# An antibody Fv against a Bacteroidales FeS-binding protein

The binder covers a patch of loops and short helical segments on an FeS-binding protein from Bacteroidales. This surface combines a glycine- and cysteine-rich loop, several charged side chains and hydrophobic residues near the C-terminus.

Target sequence: MMKRRVKLPKYVTFSGTHGCVACWRCVEACPGEVFGKVRVLWHKHVKIVNPDACVGCGKCERVCPQKLFILNKVKI

Starting Fv: VH: QVQLQQPGAELVKPGASVKLSCKASGYTSTYYYMNWVKQRPGQGLEWIGNIFARNGYINYNEKFKRKATLTVDTSSSTAYMQLSSLTSDDSAVYYCVRQDLNPINLYYWGQGTLVTVSA VL: DIVMTQAAPSVSVTPGESVSISCRSSKSIVTSSGINWLYWFLQRPGQSPQLLIYRASDRFSGVPDRFSGSGSGTAFTLRISRVEAEDVGVYYCLQDLELPETFGAGTKLELK

Predicted starting complex, target first:
Amino acid sequence: MMKRRVKLPKYVTFSGTHGCVACWRCVEACPGEVFGKVRVLWHKHVKIVNPDACVGCGKCERVCPQKLFILNKVKI
Amino acid sequence: QVQLQQPGAELVKPGASVKLSCKASGYTSTYYYMNWVKQRPGQGLEWIGNIFARNGYINYNEKFKRKATLTVDTSSSTAYMQLSSLTSDDSAVYYCVRQDLNPINLYYWGQGTLVTVSA
Amino acid sequence: DIVMTQAAPSVSVTPGESVSISCRSSKSIVTSSGINWLYWFLQRPGQSPQLLIYRASDRFSGVPDRFSGSGSGTAFTLRISRVEAEDVGVYYCLQDLELPETFGAGTKLELK
């Protein structure tokens, strides 16, 4: 089995896809297009497609009903 | 520091359209939303919508979806809002408000454009 | 839509004294990260609004420390100590948890 390497967004902790309900709110809300959709056979969940575009705006945290994203706190 | 330049005033006739401009100076990043806010004389603030400068993605307040059209020209660092089918209810000050996309999410306001629809 | 309520349309204060301005949201605006997506703005007479406080309690650069924000979830307060003439204007809260972004109706600060 080939293991995929997944680079994570710099400013956001992502808990994984287990709780994802495929509502796509994070895909639509992300200004950097960090996230994509998986819709293959019975797999329906978010994926990370462009992690380097994350600027830490926190929109994904605000829209996810399953709380899969937690914005890393930054002061200053 | 970012400065936002808006024309001071626009006088327009009922039924016409107007295109308001908001030019950013001294900053070249496209990682921001330009928000637009309406304030009628002596009244509060209403959010109209925003546009992401990098790719033109738009969010509208449903109340303004048929009134306002947002665009951005990144080559000139200028955001635009067109208001259509003007009525006296559209007479107000319209602010552009830059929201930088970073962990802090700060807001920077233009000086506003007073739109007067001659009744 | 989230409704932001500033119960007092105006407050009057003697120069040098302190005043508090309240803002309540119709639903919680704190996220799992502990961030309250709440902003305070001041609009002085004849001017555009300017940012005072972000994340409910963080002062924007250049804002005097006599301005402080507090609260979490649904109830928020802006406190102004040692009020000066330059503090006169209308104070607005804003939520940016959900679209559409929504403002409170504003609280006008006046000197006695």

All structures and binding effects here are computed, so they are informed guesses rather than measurements. Numbering runs sequentially along each chain, without an antibody numbering scheme. Each candidate is compared with the parent, the best design so far.

## CDR-H3 and the light-chain contacts

The first candidate pairs heavy-chain P103G with light-chain T31V. Pro103, in CDR-H3, rests against target Tyr11, Gly56 and Val74, while Thr31, in CDR-L1, hydrogen-bonds to target Glu61. Following these swaps, the complex is predicted to be far less stable. No reliable pose emerges. A floppier loop or the missing hydroxyl could be responsible.

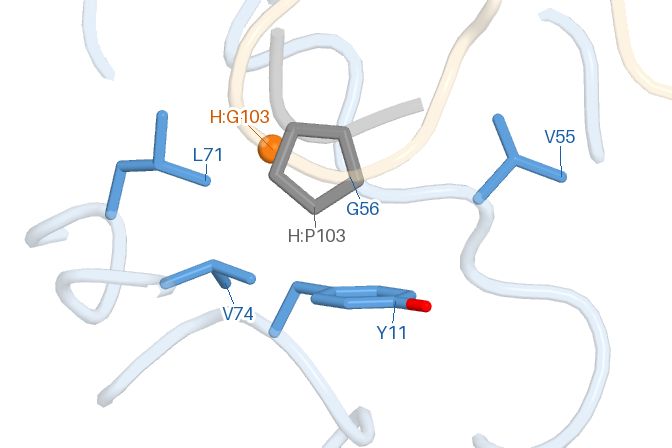
Heavy-chain P103G near target Tyr11, Gly56 and Val74, with the old side chain gray, the new one orange and target residues blue. Each close-up shows one of several predicted models, with close polar atoms joined by dashes; the text goes by what most predictions agree on, which may be fewer bonds.

Heavy-chain N55D comes with light-chain D96E. Asn55, in CDR-H2, grazes target Pro31 and Glu33; Asp96, in CDR-L3, holds target Arg62 through a salt bridge and a backbone hydrogen bond. The computed consequence for complex formation is a large loss. The pose is uncertain, but glutamate may be too long for the arginine pairing, or Asp55 may repel target Glu33.

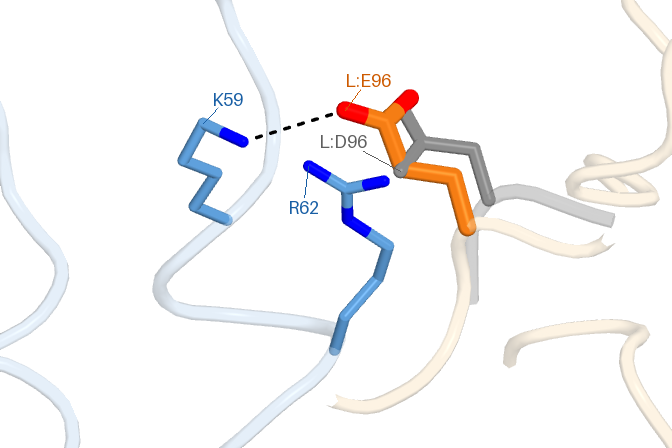
Light-chain D96E beside target Lys59 and Arg62.

Light-chain S33D replaces a CDR-L1 serine that hydrogen-bonds to target Glu61 through both side chain and backbone, bonds to Lys73 through its backbone, and touches Leu71. The predicted binding outlook is strongly negative. The binder cannot be placed with confidence, plausibly because a carboxylate now faces the acidic Glu61.

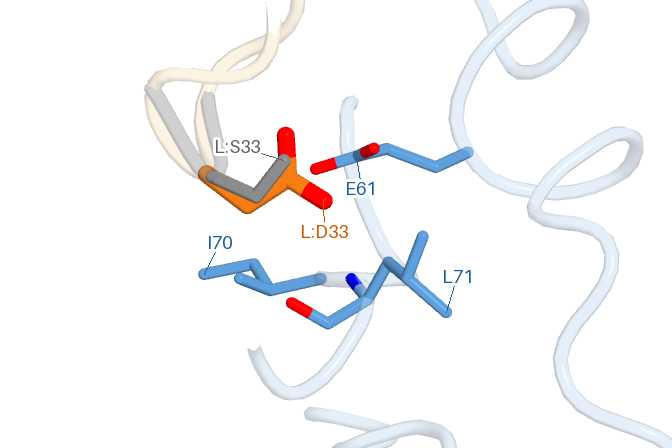
Light-chain S33D laid onto the parent's pose, with target Glu61, Ile70 and Leu71.

Heavy-chain N102D and P103F alter neighbors in CDR-H3. Asn102 skims target Val55, Gly56 and Cys57, and Pro103 meets Tyr11, Gly56 and Val74. With both swaps, the modelled complex is less stable. There is no dependable pose to show whether charge, bulk or loop shape is the cause.

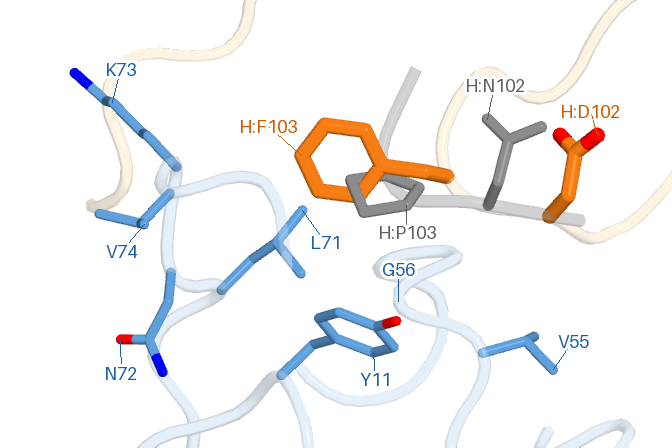
Heavy-chain N102D and P103F among target Tyr11, Val55, Gly56 and Val74.

## CDR-H2 and accompanying loop positions

The next candidate combines heavy-chain Y57K and N102T. Tyr57, in CDR-H2, only brushes target Glu28, and Asn102 lies loosely along target residues 55 to 57. The predicted effect on complex formation is a gain, and this becomes the parent. Lys57 hydrogen-bonds to the Glu28 backbone, while Thr102 keeps the same faint contacts. An amine probably suits this acidic edge, although neither swap is tested alone.

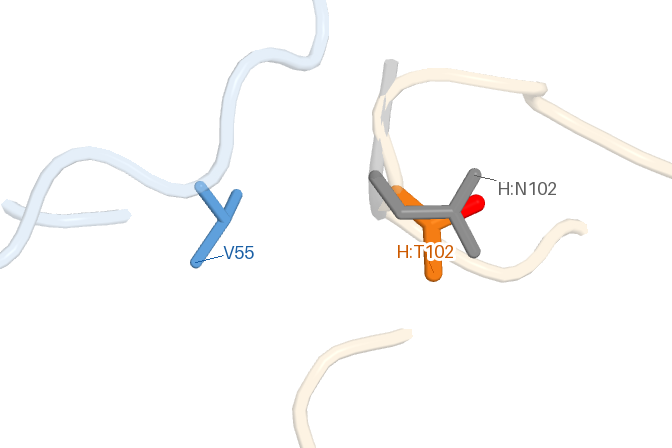
Heavy-chain N102T beside target Val55.

Heavy-chain K57Y is paired with light-chain T31N. Lys57 bonds to the target Glu28 backbone; Thr31 bonds to target Glu61 and touches Arg62. The computed outlook for binding is negative. Tyr57 lies against target Glu28 and Ala29, and Asn31 keeps a Glu61 bond while adding one to the Leu71 backbone. However, light-chain Ser33 loses its backbone bond to Glu61, and heavy-chain Pro103 leaves target Tyr11 and Val74. These losses may outweigh the additions.

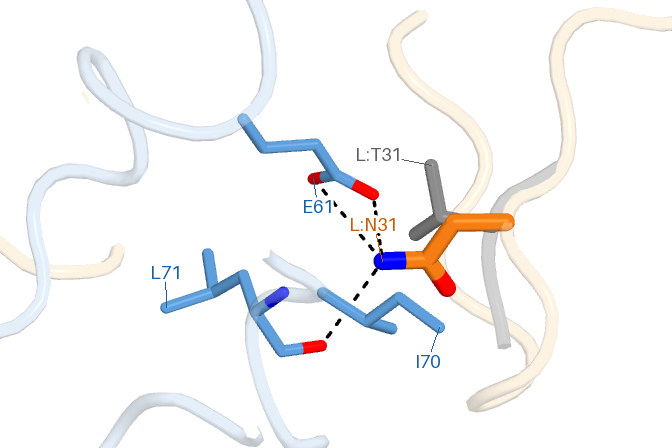
Light-chain T31N near target Glu61, Ile70 and Leu71, with the parent laid onto the new pose.

Heavy-chain F52L and R54K both sit in CDR-H2, where Phe52 leans on target Pro31 and Arg54 has no consistent partner. After these swaps, the complex is predicted to be more stable, and both are carried forward. Leu52 retains the Pro31 contact, Lys54 just reaches it, and light-chain Ser32 picks up target Ile70. Smaller side chains may let the Fv settle better, though their separate contributions are unknown.

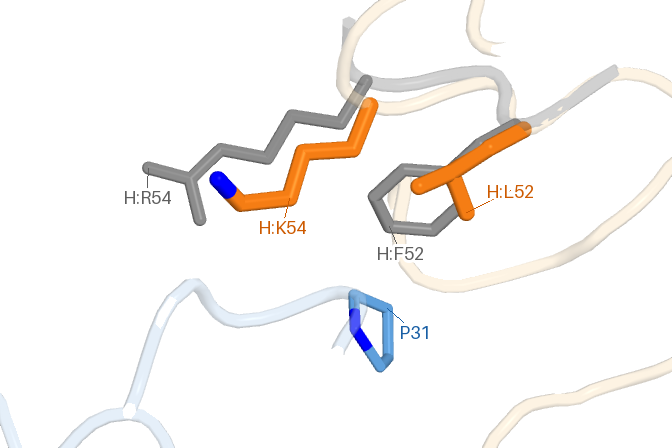
Heavy-chain F52L and R54K around target Pro31.

## Around target Pro31, Glu61 and Arg62

Heavy-chain L101V shortens a CDR-H3 residue that touches target Pro31 and Cys57. It makes essentially no difference to predicted complex formation, so the parent stays. Valine reaches both partners, suggesting that a smaller aliphatic group suffices.

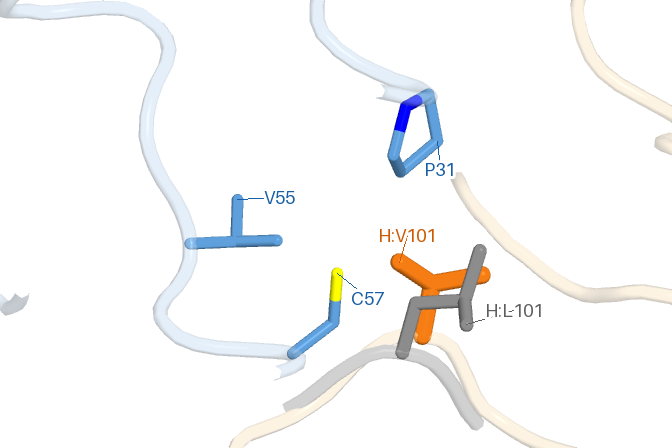
Heavy-chain L101V with target Pro31, Val55 and Cys57.

Light-chain S33I replaces the serine that bonds twice to target Glu61 and contacts Leu71. The modelled binding outlook is unfavorable. Isoleucine lies against target Leu71, Asn72 and Lys73, but both Glu61 bonds disappear, as does the one from light-chain Thr31. Together with S33D, this suggests that the site needs a small, neutral hydrogen-bond donor.

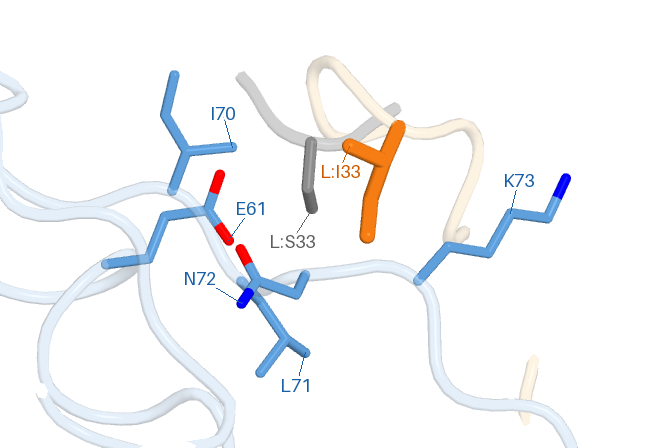
Light-chain S33I among target Glu61, Leu71, Asn72 and Lys73.

Light-chain L97K changes a CDR-L3 leucine resting on target Arg62. Following the swap, the complex is expected to be about equally stable, and the parent is kept. Lysine preserves the packing and adds a hydrogen bond to the Arg62 backbone, a benefit perhaps offset by bringing two positive charges together.

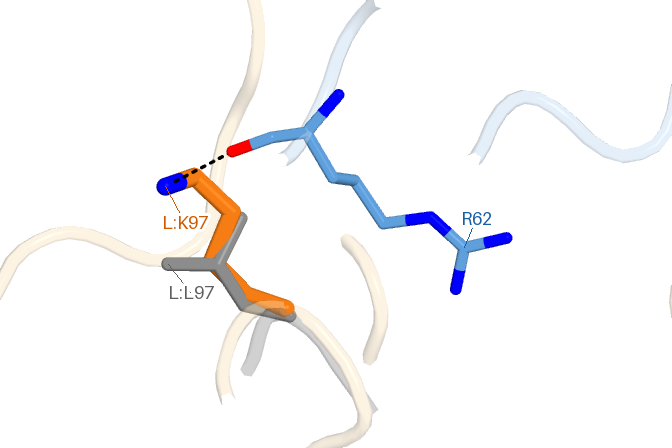
Light-chain L97K beside target Arg62.

Heavy-chain N55L replaces the CDR-H2 asparagine that grazes target Glu33. Computed complex formation is about unchanged, and the swap is not retained. Leucine makes fuller contact with Glu33, while light-chain Thr31 and Leu97 lose touch with target Arg62, possibly an even trade.

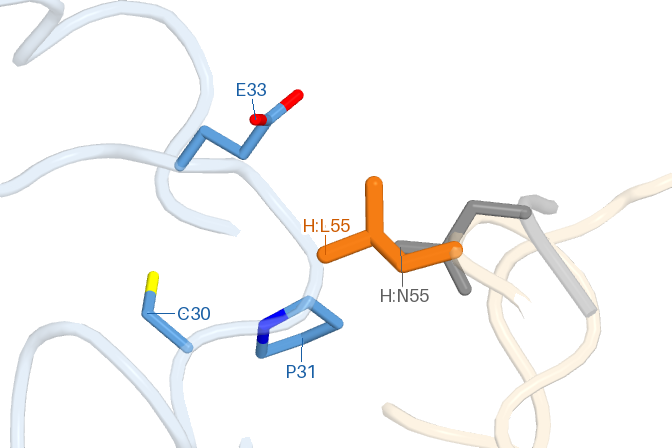
Heavy-chain N55L near target Cys30, Pro31 and Glu33.

Heavy-chain L101W puts an indole where leucine spans target Pro31 and Cys57. The predicted outlook for binding is negative. Tryptophan covers target Pro31, Gly32 and Val55 but gives up Cys57, and heavy-chain Tyr31 loses Val55. Since valine is tolerated, the ring is probably too large to sit as the aliphatic residues do.

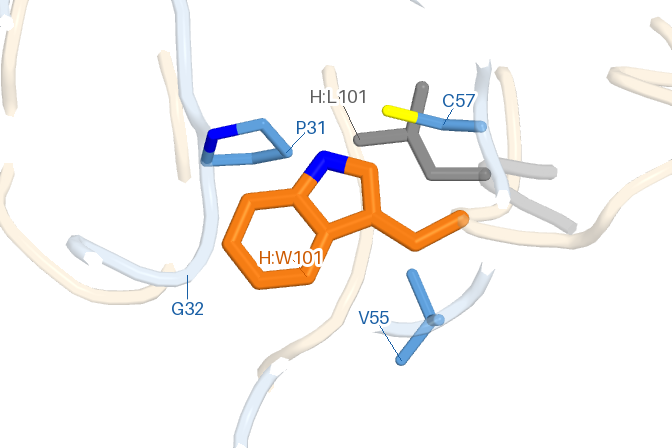
Heavy-chain L101W with target Pro31, Gly32, Val55 and Cys57.

## CDR-H3 and light-chain Trp37

Heavy-chain I104Y accompanies light-chain W37E. Ile104, in CDR-H3, contacts target Ile76, and Trp37, in CDR-L1, lies against target Arg62 and Leu71. With these swaps, the complex is predicted to be far less stable. No trustworthy pose is found. Losing the indole's broad surface is a plausible cause, but this pair cannot separate the two effects.

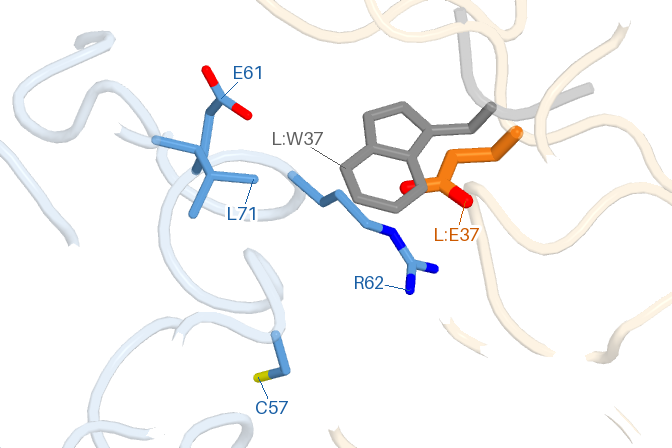
Light-chain W37E near target Cys57, Glu61, Arg62 and Leu71.

Heavy-chain P103R replaces the proline against target Tyr11, Gly56 and Val74. The modelled consequence for complex formation is a gain, making this the parent. Arginine keeps the Tyr11 and Val74 contacts and forms a backbone-to-backbone hydrogen bond with target Val55, while heavy-chain Asn105 regains packing against target Cys57. Unlike proline, arginine has a backbone NH to donate, which may explain the gain. Glycine and phenylalanine have one too, so either the long, flexible side chain also matters or their companion swaps masked a benefit.

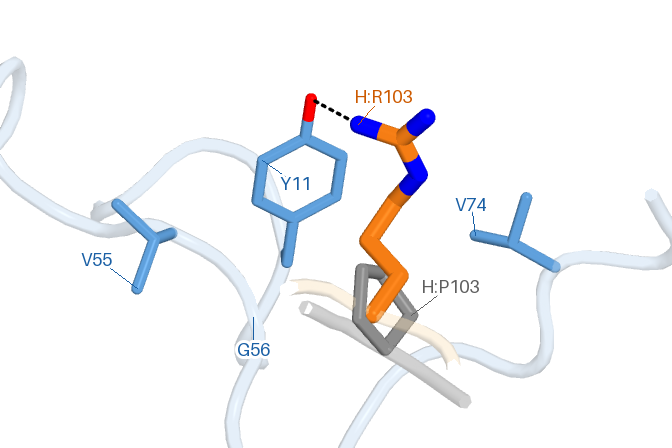
Heavy-chain P103R among target Tyr11, Val55, Gly56 and Val74.

Light-chain W37L changes the tryptophan that now touches target Gly58, Arg62 and Leu71. The computed binding outlook is unfavorable. Leucine reaches only Arg62, and light-chain Thr31 loses its hold on target Glu61 and Arg62. New heavy-chain hydrogen bonds to target Glu28 and Lys59 apparently cannot make up for the missing ring.

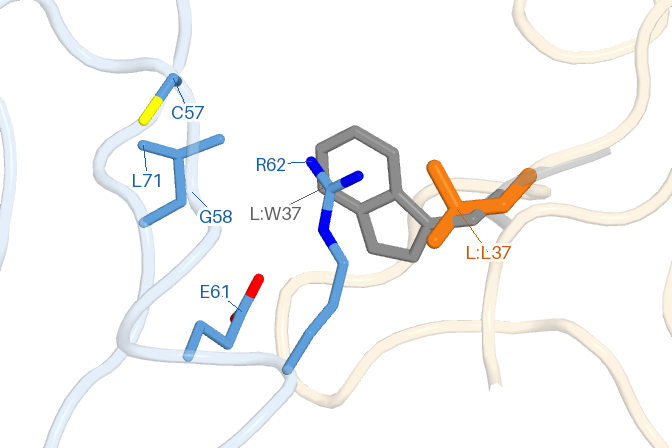
Light-chain W37L with target Gly58, Glu61, Arg62 and Leu71.

Light-chain W37E, on its own, replaces the same tryptophan against target Gly58, Arg62 and Leu71. Following this swap, the predicted complex is far less stable. Glutamate touches only Arg62, without forming a salt bridge. Heavy-chain Arg103 loses its bond to target Val55, and light-chain Ser33 leaves Leu71. Burying a charge probably compounds the lost packing, and this swap could by itself account for the earlier result with heavy-chain I104Y.

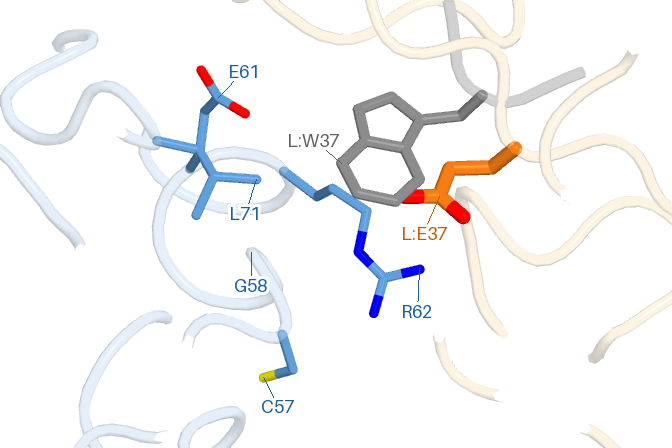
Light-chain W37E with target Cys57, Gly58, Glu61, Arg62 and Leu71.

## The whole interface

The best design carries heavy-chain F52L, R54K, Y57K, N102T and P103R, with the light chain unchanged. Its predicted binding is far better than that of the starting Fv, and confidence in the modelled interface is moderate.

Final Fv: VH: QVQLQQPGAELVKPGASVKLSCKASGYTSTYYYMNWVKQRPGQGLEWIGNILAKNGKINYNEKFKRKATLTVDTSSSTAYMQLSSLTSDDSAVYYCVRQDLTRINLYYWGQGTLVTVSA VL: DIVMTQAAPSVSVTPGESVSISCRSSKSIVTSSGINWLYWFLQRPGQSPQLLIYRASDRFSGVPDRFSGSGSGTAFTLRISRVEAEDVGVYYCLQDLELPETFGAGTKLELK

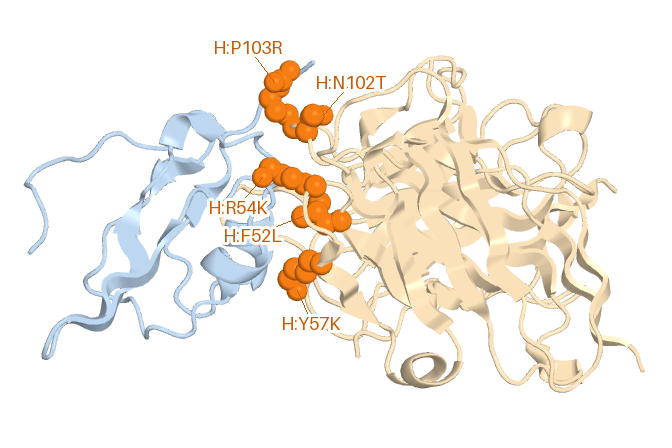
The final complex, with the target pale blue, the binder pale orange and side chains that differ from the start as orange spheres.

On the light chain, the predictions favor small hydroxyl residues, Thr31 and Ser33, facing target Glu61, and the broad Trp37 ring across target Gly58, Arg62 and Leu71. Light-chain Asp96 supplies the salt bridge to that arginine and seems worth keeping, while position 97 accepts leucine or lysine.

On the heavy chain, they favor a modest aliphatic residue at 101 between target Pro31 and Cys57, and arginine at 103, covering target Tyr11 and Val74 while its backbone bonds to Val55. Heavy-chain Ile104 and Asn105 add contacts with target Ile76 and Cys57. Heavy-chain Leu52 with Lys54, and Lys57 with Thr102, are supported only as pairs, and the Lys57 bond is not among the final contacts.

The predictions argue against aspartate or isoleucine at light-chain 33, leucine or especially glutamate at light-chain 37, and a bulky ring at heavy-chain 101. They also disfavor new contacts that come at the expense of the hydrogen bonds to target Glu61.